User: The target is a glycine cleavage system transcriptional repressor from Oceanospirillaceae, or possibly one domain of it.

Target sequence: MDTIWLTAIAGDDCPDLLQRFTDTIALFEGRLLDQQLAGMDGMISGLLRFQLPQVHADCVWRHLEGVAGNRLRILSRQQQTPVMEQEPSITLDICAPFRSGLDLEIRLILESHGIATDDFNQQISGCQDQAIRQLQIHLTAHATRPIHRQRLETALTRLMPGLTLDLGVEGQLEHGTAH

Starting 72-residue minibinder: NDDVRRELERAIRKMRREARKIKNPRERERMMHMLDDVLKNAKYYTPPEIRYIMRRLREFIREFIRRDRRRR

Structure prediction before any mutation:
Amino acid sequence: MDTIWLTAIAGDDCPDLLQRFTDTIALFEGRLLDQQLAGMDGMISGLLRFQLPQVHADCVWRHLEGVAGNRLRILSRQQQTPVMEQEPSITLDICAPFRSGLDLEIRLILESHGIATDDFNQQISGCQDQAIRQLQIHLTAHATRPIHRQRLETALTRLMPGLTLDLGVEGQLEHGTAH
Amino acid sequence: NDDVRRELERAIRKMRREARKIKNPRERERMMHMLDDVLKNAKYYTPPEIRYIMRRLREFIREFIRRDRRRR
């Protein structure tokens, strides 16, 4: 049985520490589902969502606390109810120049097209030379009514010059001779 | 309990020698960190967890070495 965890972390922005977190999760047959991390002046904070087999969860958390040490704090551990045993039917990845309110406009467009969001993850990144910040969104969702793919993509790309997207519709059962 | 933990410690020493064969220095360092982290936490694992961890570590070493061959 798989469990899903949401954790808040904060501390030194050490890429090897995050890699060691990810490697720990993978060692125990888990996988990182989402991350929402922001970095500033050598510090990092945010949220990680990951999946673990239930039998390994306690061991993984002990291991992660050891890896974090006193450089990265694990501020919370929320076990989430798996959203569904059903697979997400829609995935959407968006990259665009950051603009305040863009995330809300995206959500409103999805709702108007009959798309109910299951997970919505966003990250805002910027460079040290004060270049335009980038918004990255990864979401999973399901359709409450039929979707016209081209209309949805057009409505989203009109929100912002430079917006790119990758829309996937998933839900097909792998068909074959069952055992 | 203590015998299975000592077995893990011996297995990790052997795995470090095998991990030296990983030519990519970033992947070698990642593997060394994984081995060190497991060794640091060895006293807190149960015997079934130890057997599971040893199997998983061997799989990771083989995969990293396999990646070296594909990169030339």

Where is the site?

Advisor: It is a mostly helical target surface, with hydrophobic L27 and F28 amid charged residues such as D16, R20, D23 and R62. Nothing here is measured; all structures and outcomes are computed predictions.

User: In the first round, what happens to affinity when Y52L and I53E enter the binder?

Advisor: Predicted affinity falls sharply, and no reliable pose emerges. In the starting binder's third helix, both residues contact target F28, and Y52 hydrogen-bonds to target E29. Losing a ring or placing charge beside F28 could each be responsible.

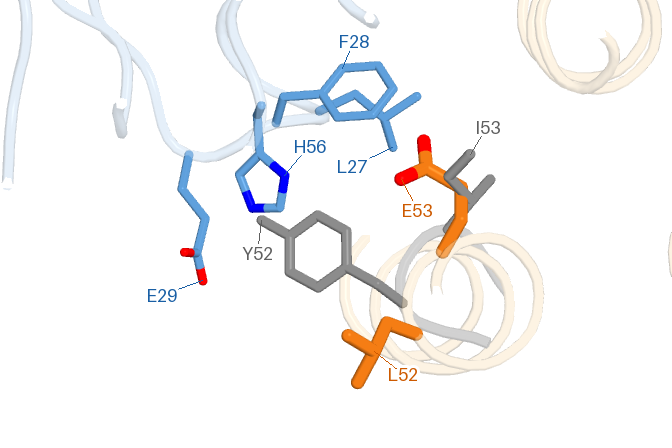
Y52L and I53E overlaid on the earlier pose, with old side chains gray, new ones orange, and target L27, F28, E29 and H56 blue. Throughout, dashed lines are the polar contacts of just the one model drawn; the text goes by what most predictions agree on, which may be fewer bonds.

User: How does Y45Q look for binding?

Advisor: Very poor; predicted binding deteriorates greatly. This loop tyrosine rests against target C59 and hydrogen-bonds to target H63. Glutamine leaves the pose uncertain, perhaps because it cannot replace the ring's packing.

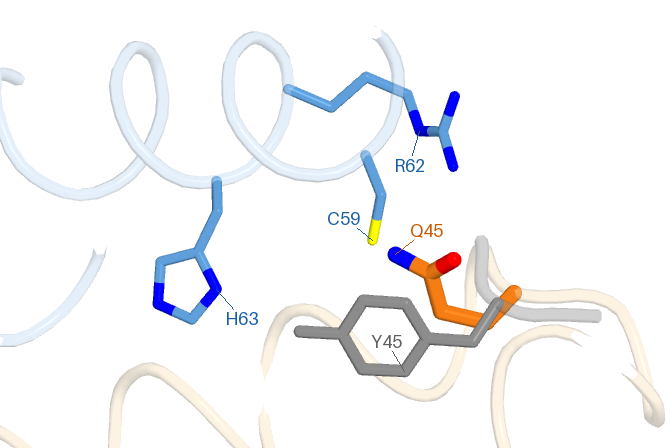
Y45Q overlaid on the earlier pose, near target C59, R62 and H63.

User: Is complex formation favoured or disfavoured by R30I with R56N?

Advisor: Strongly disfavoured in the prediction, with no dependable pose. Binder R30, in helix 2, forms a salt bridge with target D23, while R56, in helix 3, hydrogen-bonds to the target backbone at A26 and L27. Either loss might matter.

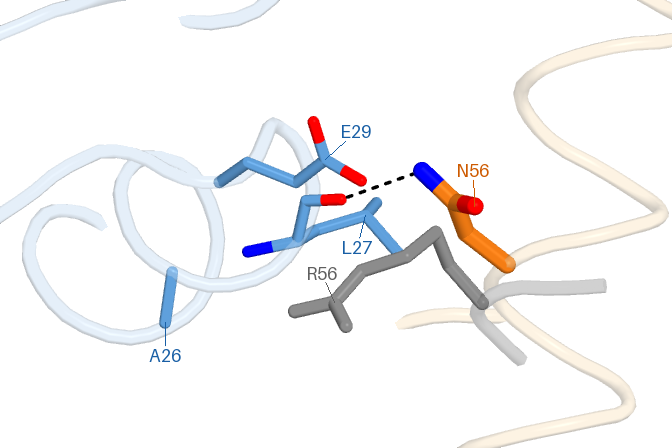
R56N beside target A26, L27 and E29.

User: What happens to affinity with R30N alone?

Advisor: Computed affinity falls steeply, and placement becomes uncertain. Short, neutral asparagine cannot reproduce the salt bridge to target D23, a likely cause.

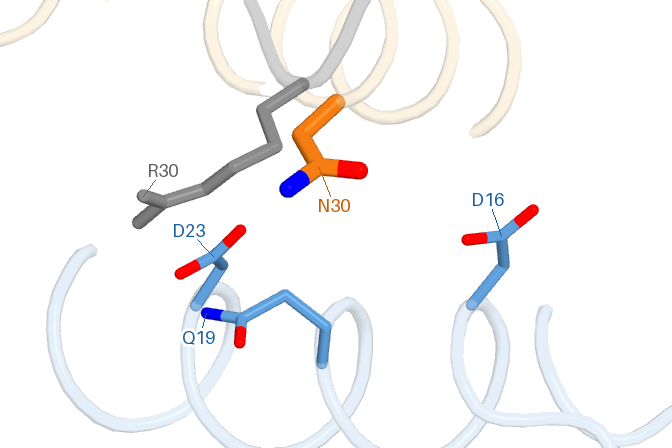
R30N beside target D16, Q19 and D23.

User: How do E49P and I53V look together?

Advisor: Very poor for predicted binding, with no trustworthy pose. Binder E49 pairs with target R62, and I53 touches target F28. Proline removes the charge and valine shortens the hydrophobic side chain, but this round cannot separate their effects.

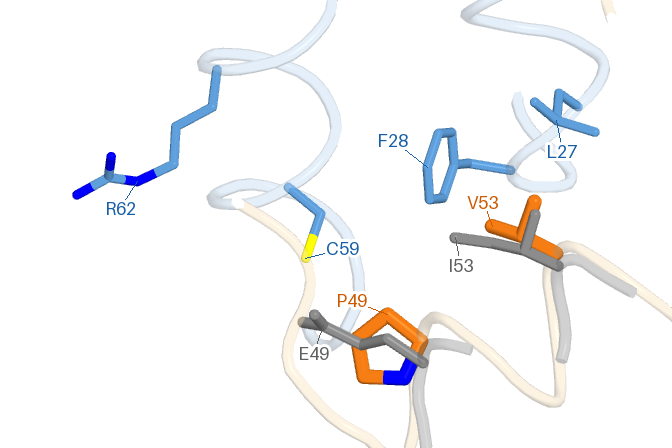
E49P and I53V beside target L27, F28, C59 and R62.

User: Is complex formation favoured or disfavoured by H33N?

Advisor: Favoured, the prediction says, so H33N joins the running best. Both histidine and asparagine lie against target R20 from helix 2, so the contacts do not explain the gain.

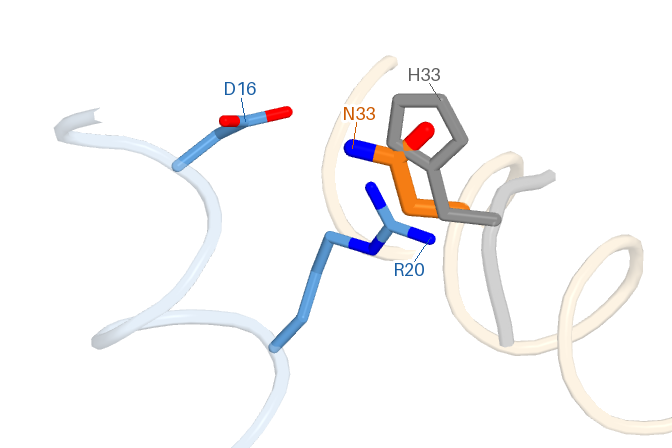
H33N beside target D16 and R20.

User: What happens to affinity when E49P is added to that design?

Advisor: Predicted affinity falls sharply. Proline still touches target C59 but loses the salt bridge to target R62. It may also constrain the backbone early in helix 3.

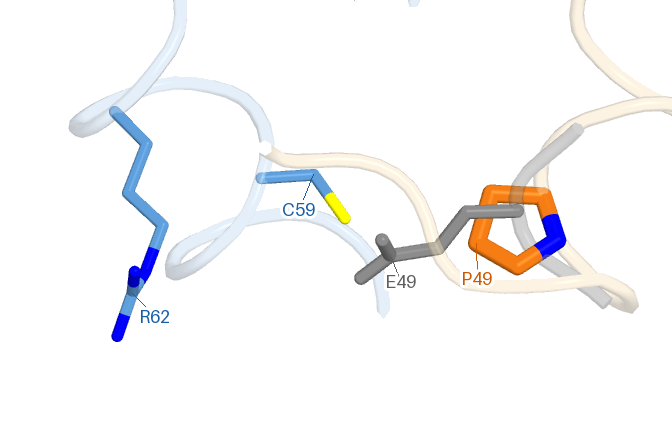
E49P beside target C59 and R62.

User: How does E49Q look for binding?

Advisor: Poor; modelled binding deteriorates, though less than with proline. Contact with target C59 remains and binder N41 gains one with target H63, but the salt bridge disappears. Since glutamine is about glutamate's size, the charge probably matters.

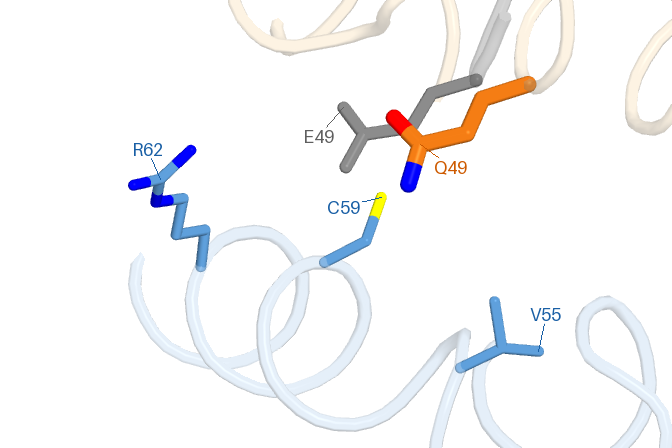
E49Q beside target V55, C59 and R62.

User: Is complex formation favoured or disfavoured by R30E?

Advisor: Heavily disfavoured in the model, which finds no convincing pose. An acid replaces the positive partner of target D23, plausibly turning attraction into repulsion.

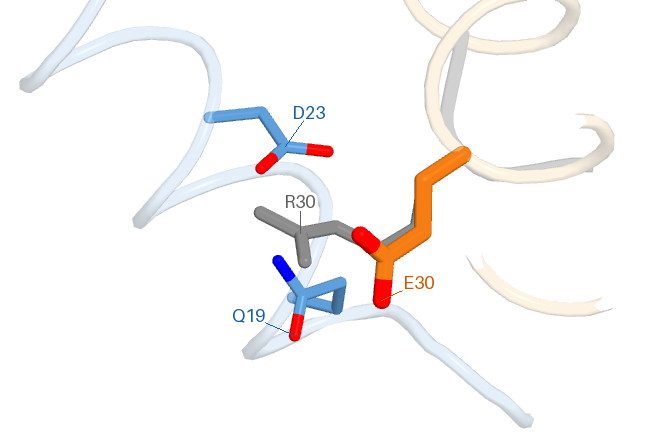
R30E beside target Q19 and D23.

User: What does R30N do to affinity now that H33N is present?

Advisor: Predicted affinity again falls steeply, with the pose unresolved. H33N apparently cannot compensate for losing the bridge to target D23.

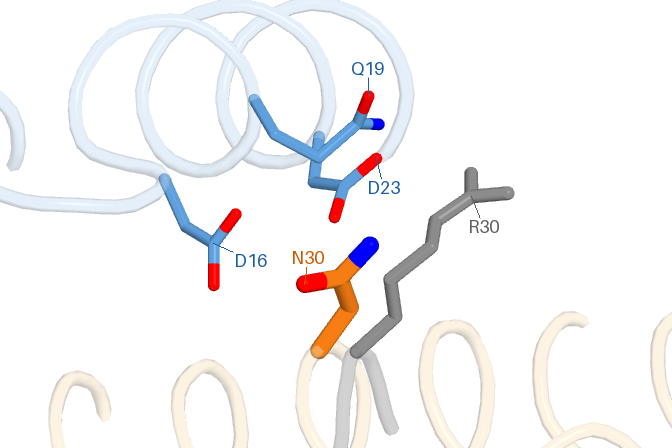
R30N with target D16, Q19 and D23.

User: How does R30M look?

Advisor: Poor; expected binding deteriorates. Methionine touches target D23 but gives up the salt bridge and the contact with target Q19. Its length may preserve enough packing to cost less than asparagine does.

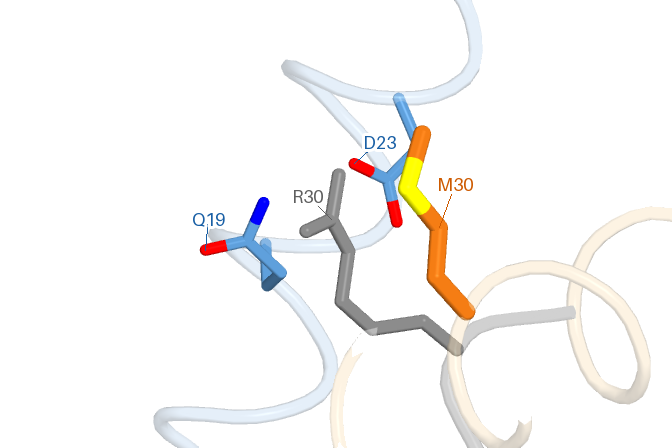
R30M beside target Q19 and D23.

User: Is complex formation favoured or disfavoured by K40Y?

Advisor: Neither; predicted formation is about the same, and the running best keeps K40. This helix 2 lysine sits near the similarly charged target R20. Tyrosine removes that charge and contacts target G66, but binder M34 loses touch with target L27, possibly cancelling any benefit.

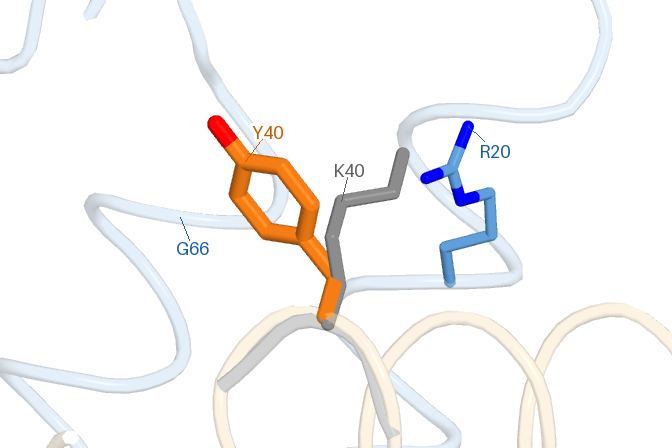
K40Y beside target R20 and G66.

User: What happens to affinity with Y45R and E49F?

Advisor: Computed affinity falls greatly, without a credible pose. The pair removes the ring at target C59 and H63 and the acid at target R62. Both positions have already proved sensitive alone, so both may contribute.

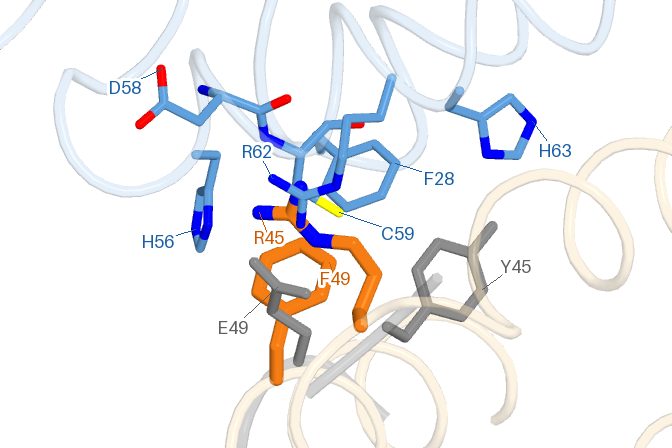
Y45R and E49F overlaid on the earlier pose, near target residues including C59, R62 and H63.

User: How does N41M look for binding?

Advisor: Promising: predicted binding improves, and N41M joins H33N in the running best. From helix 2, asparagine only grazes target R62, H63 and G66, whereas methionine settles against R62 and H63. The longer, nonpolar side chain probably fills this space better, although binder M34 loses contact with target L27.

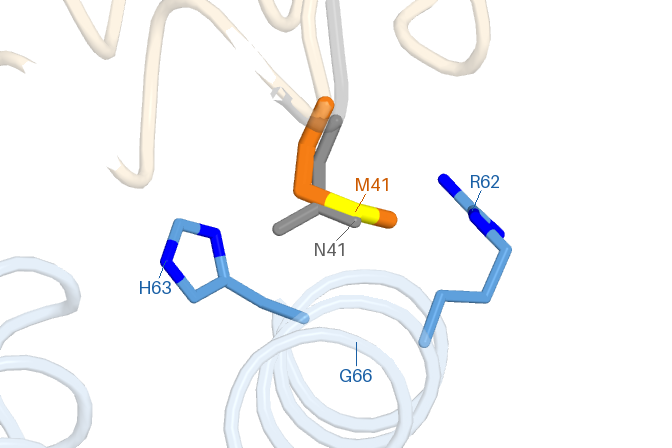
N41M beside target R62, H63 and G66.

User: Is complex formation favoured or disfavoured by the binder mutations E29R and F60V?

Advisor: Favoured in the prediction, and both are carried forward. Binder E29, in helix 2, has no lasting target contact, while arginine forms a salt bridge with target D16. In helix 3, F60 covers target A26 and L27; valine merely brushes L27, and binder M34 regains its contact there. The new bridge is a plausible cause, but neither mutation is tested alone.

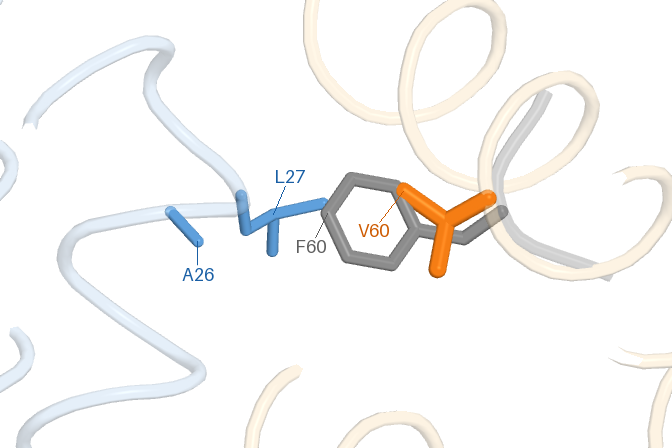
F60V beside target A26 and L27.

User: What happens to affinity with R30K?

Advisor: Modelled affinity falls. Lysine keeps the charge and the contact with target Q19, yet makes no bridge to target D23. This suggests that arginine's reach and forked tip matter too.

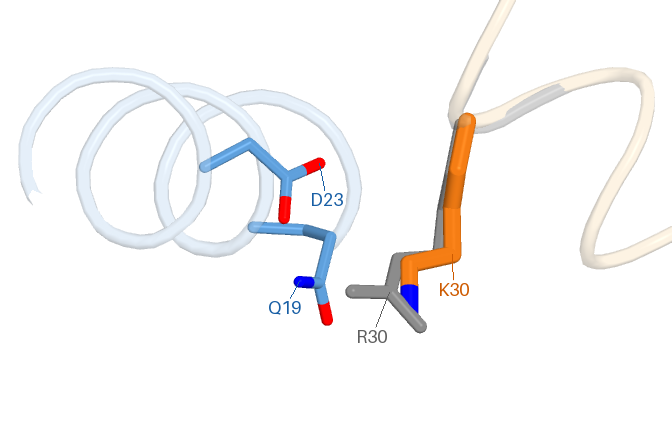
R30K beside target Q19 and D23.

User: How does R56E look?

Advisor: Very poor; predicted binding deteriorates greatly, and the pose is uncertain. Glutamate cannot donate arginine's hydrogen bonds to the target backbone at A26 and L27, and it may repel target E29.

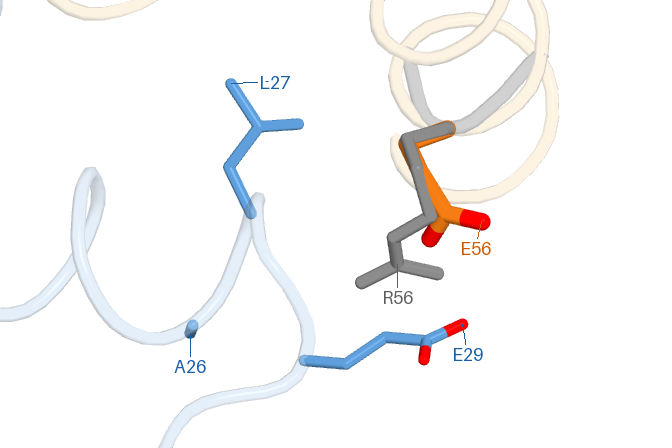
R56E beside target A26, L27 and E29.

User: Is complex formation favoured or disfavoured by R30Y with V38H?

Advisor: Strongly disfavoured, as modelled. Tyrosine contacts target Q19 and R20 but trades the D23 salt bridge for a hydrogen bond. In helix 2, histidine presses against target L27 and H63, which valine only skims. Binder M41 gains contact with target G66, while binder M34 loses target L27 and binder R56 loses target E29. The missing bridge, crowding by histidine, or both could explain it.

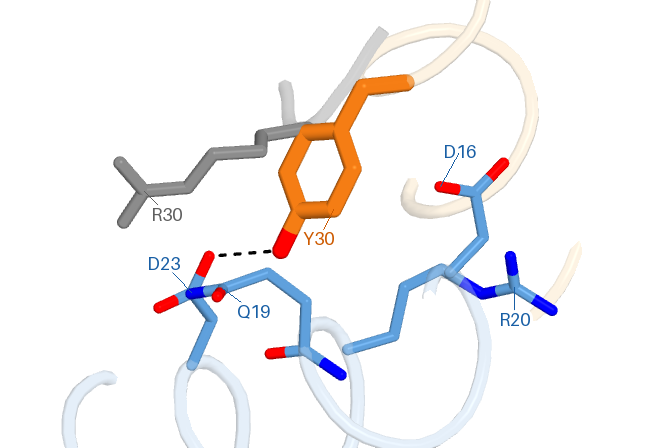
R30Y beside target D16, Q19, R20 and D23.

User: Which design is best overall?

Advisor: The one carrying E29R, H33N, N41M and F60V. It is predicted to bind far better than the start, with a confidently modelled interface.

Final sequence: NDDVRRELERAIRKMRREARKIKNPRERRRMMNMLDDVLKMAKYYTPPEIRYIMRRLREVIREFIRRDRRRR

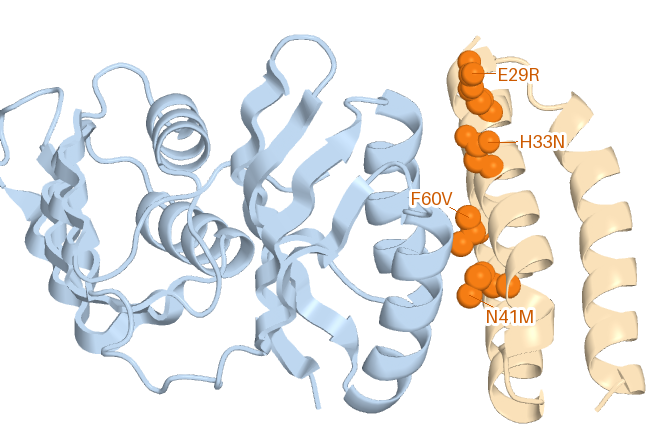
The final complex, with the target pale blue, the binder pale orange and side chains that differ from the start as orange spheres.

User: What does this target want from a binder?

Advisor: The predictions favour matched charges around a hydrophobic patch. Binder position 30 needs arginine for target D23, position 49 an acid for target R62, and position 56 a long hydrogen-bond donor such as arginine for the target backbone. Tyrosine suits position 45, against target C59 and H63, and methionine suits 41, against target R62 and H63. Asparagine is preferred to histidine at 33, and R29 with V60 helps as a pair.

Binder M34 and L57 cover target L27, binder Y52 and I53 cover target F28, and binder D37 pairs with target R20, though none of these is mutated alone.

The predictions argue against replacing binder R30, even with lysine, placing acids at 30 or 56, neutralising E49, or removing the Y45 ring. Extra contacts elsewhere do not appear to repay a lost salt bridge at 30 or 49.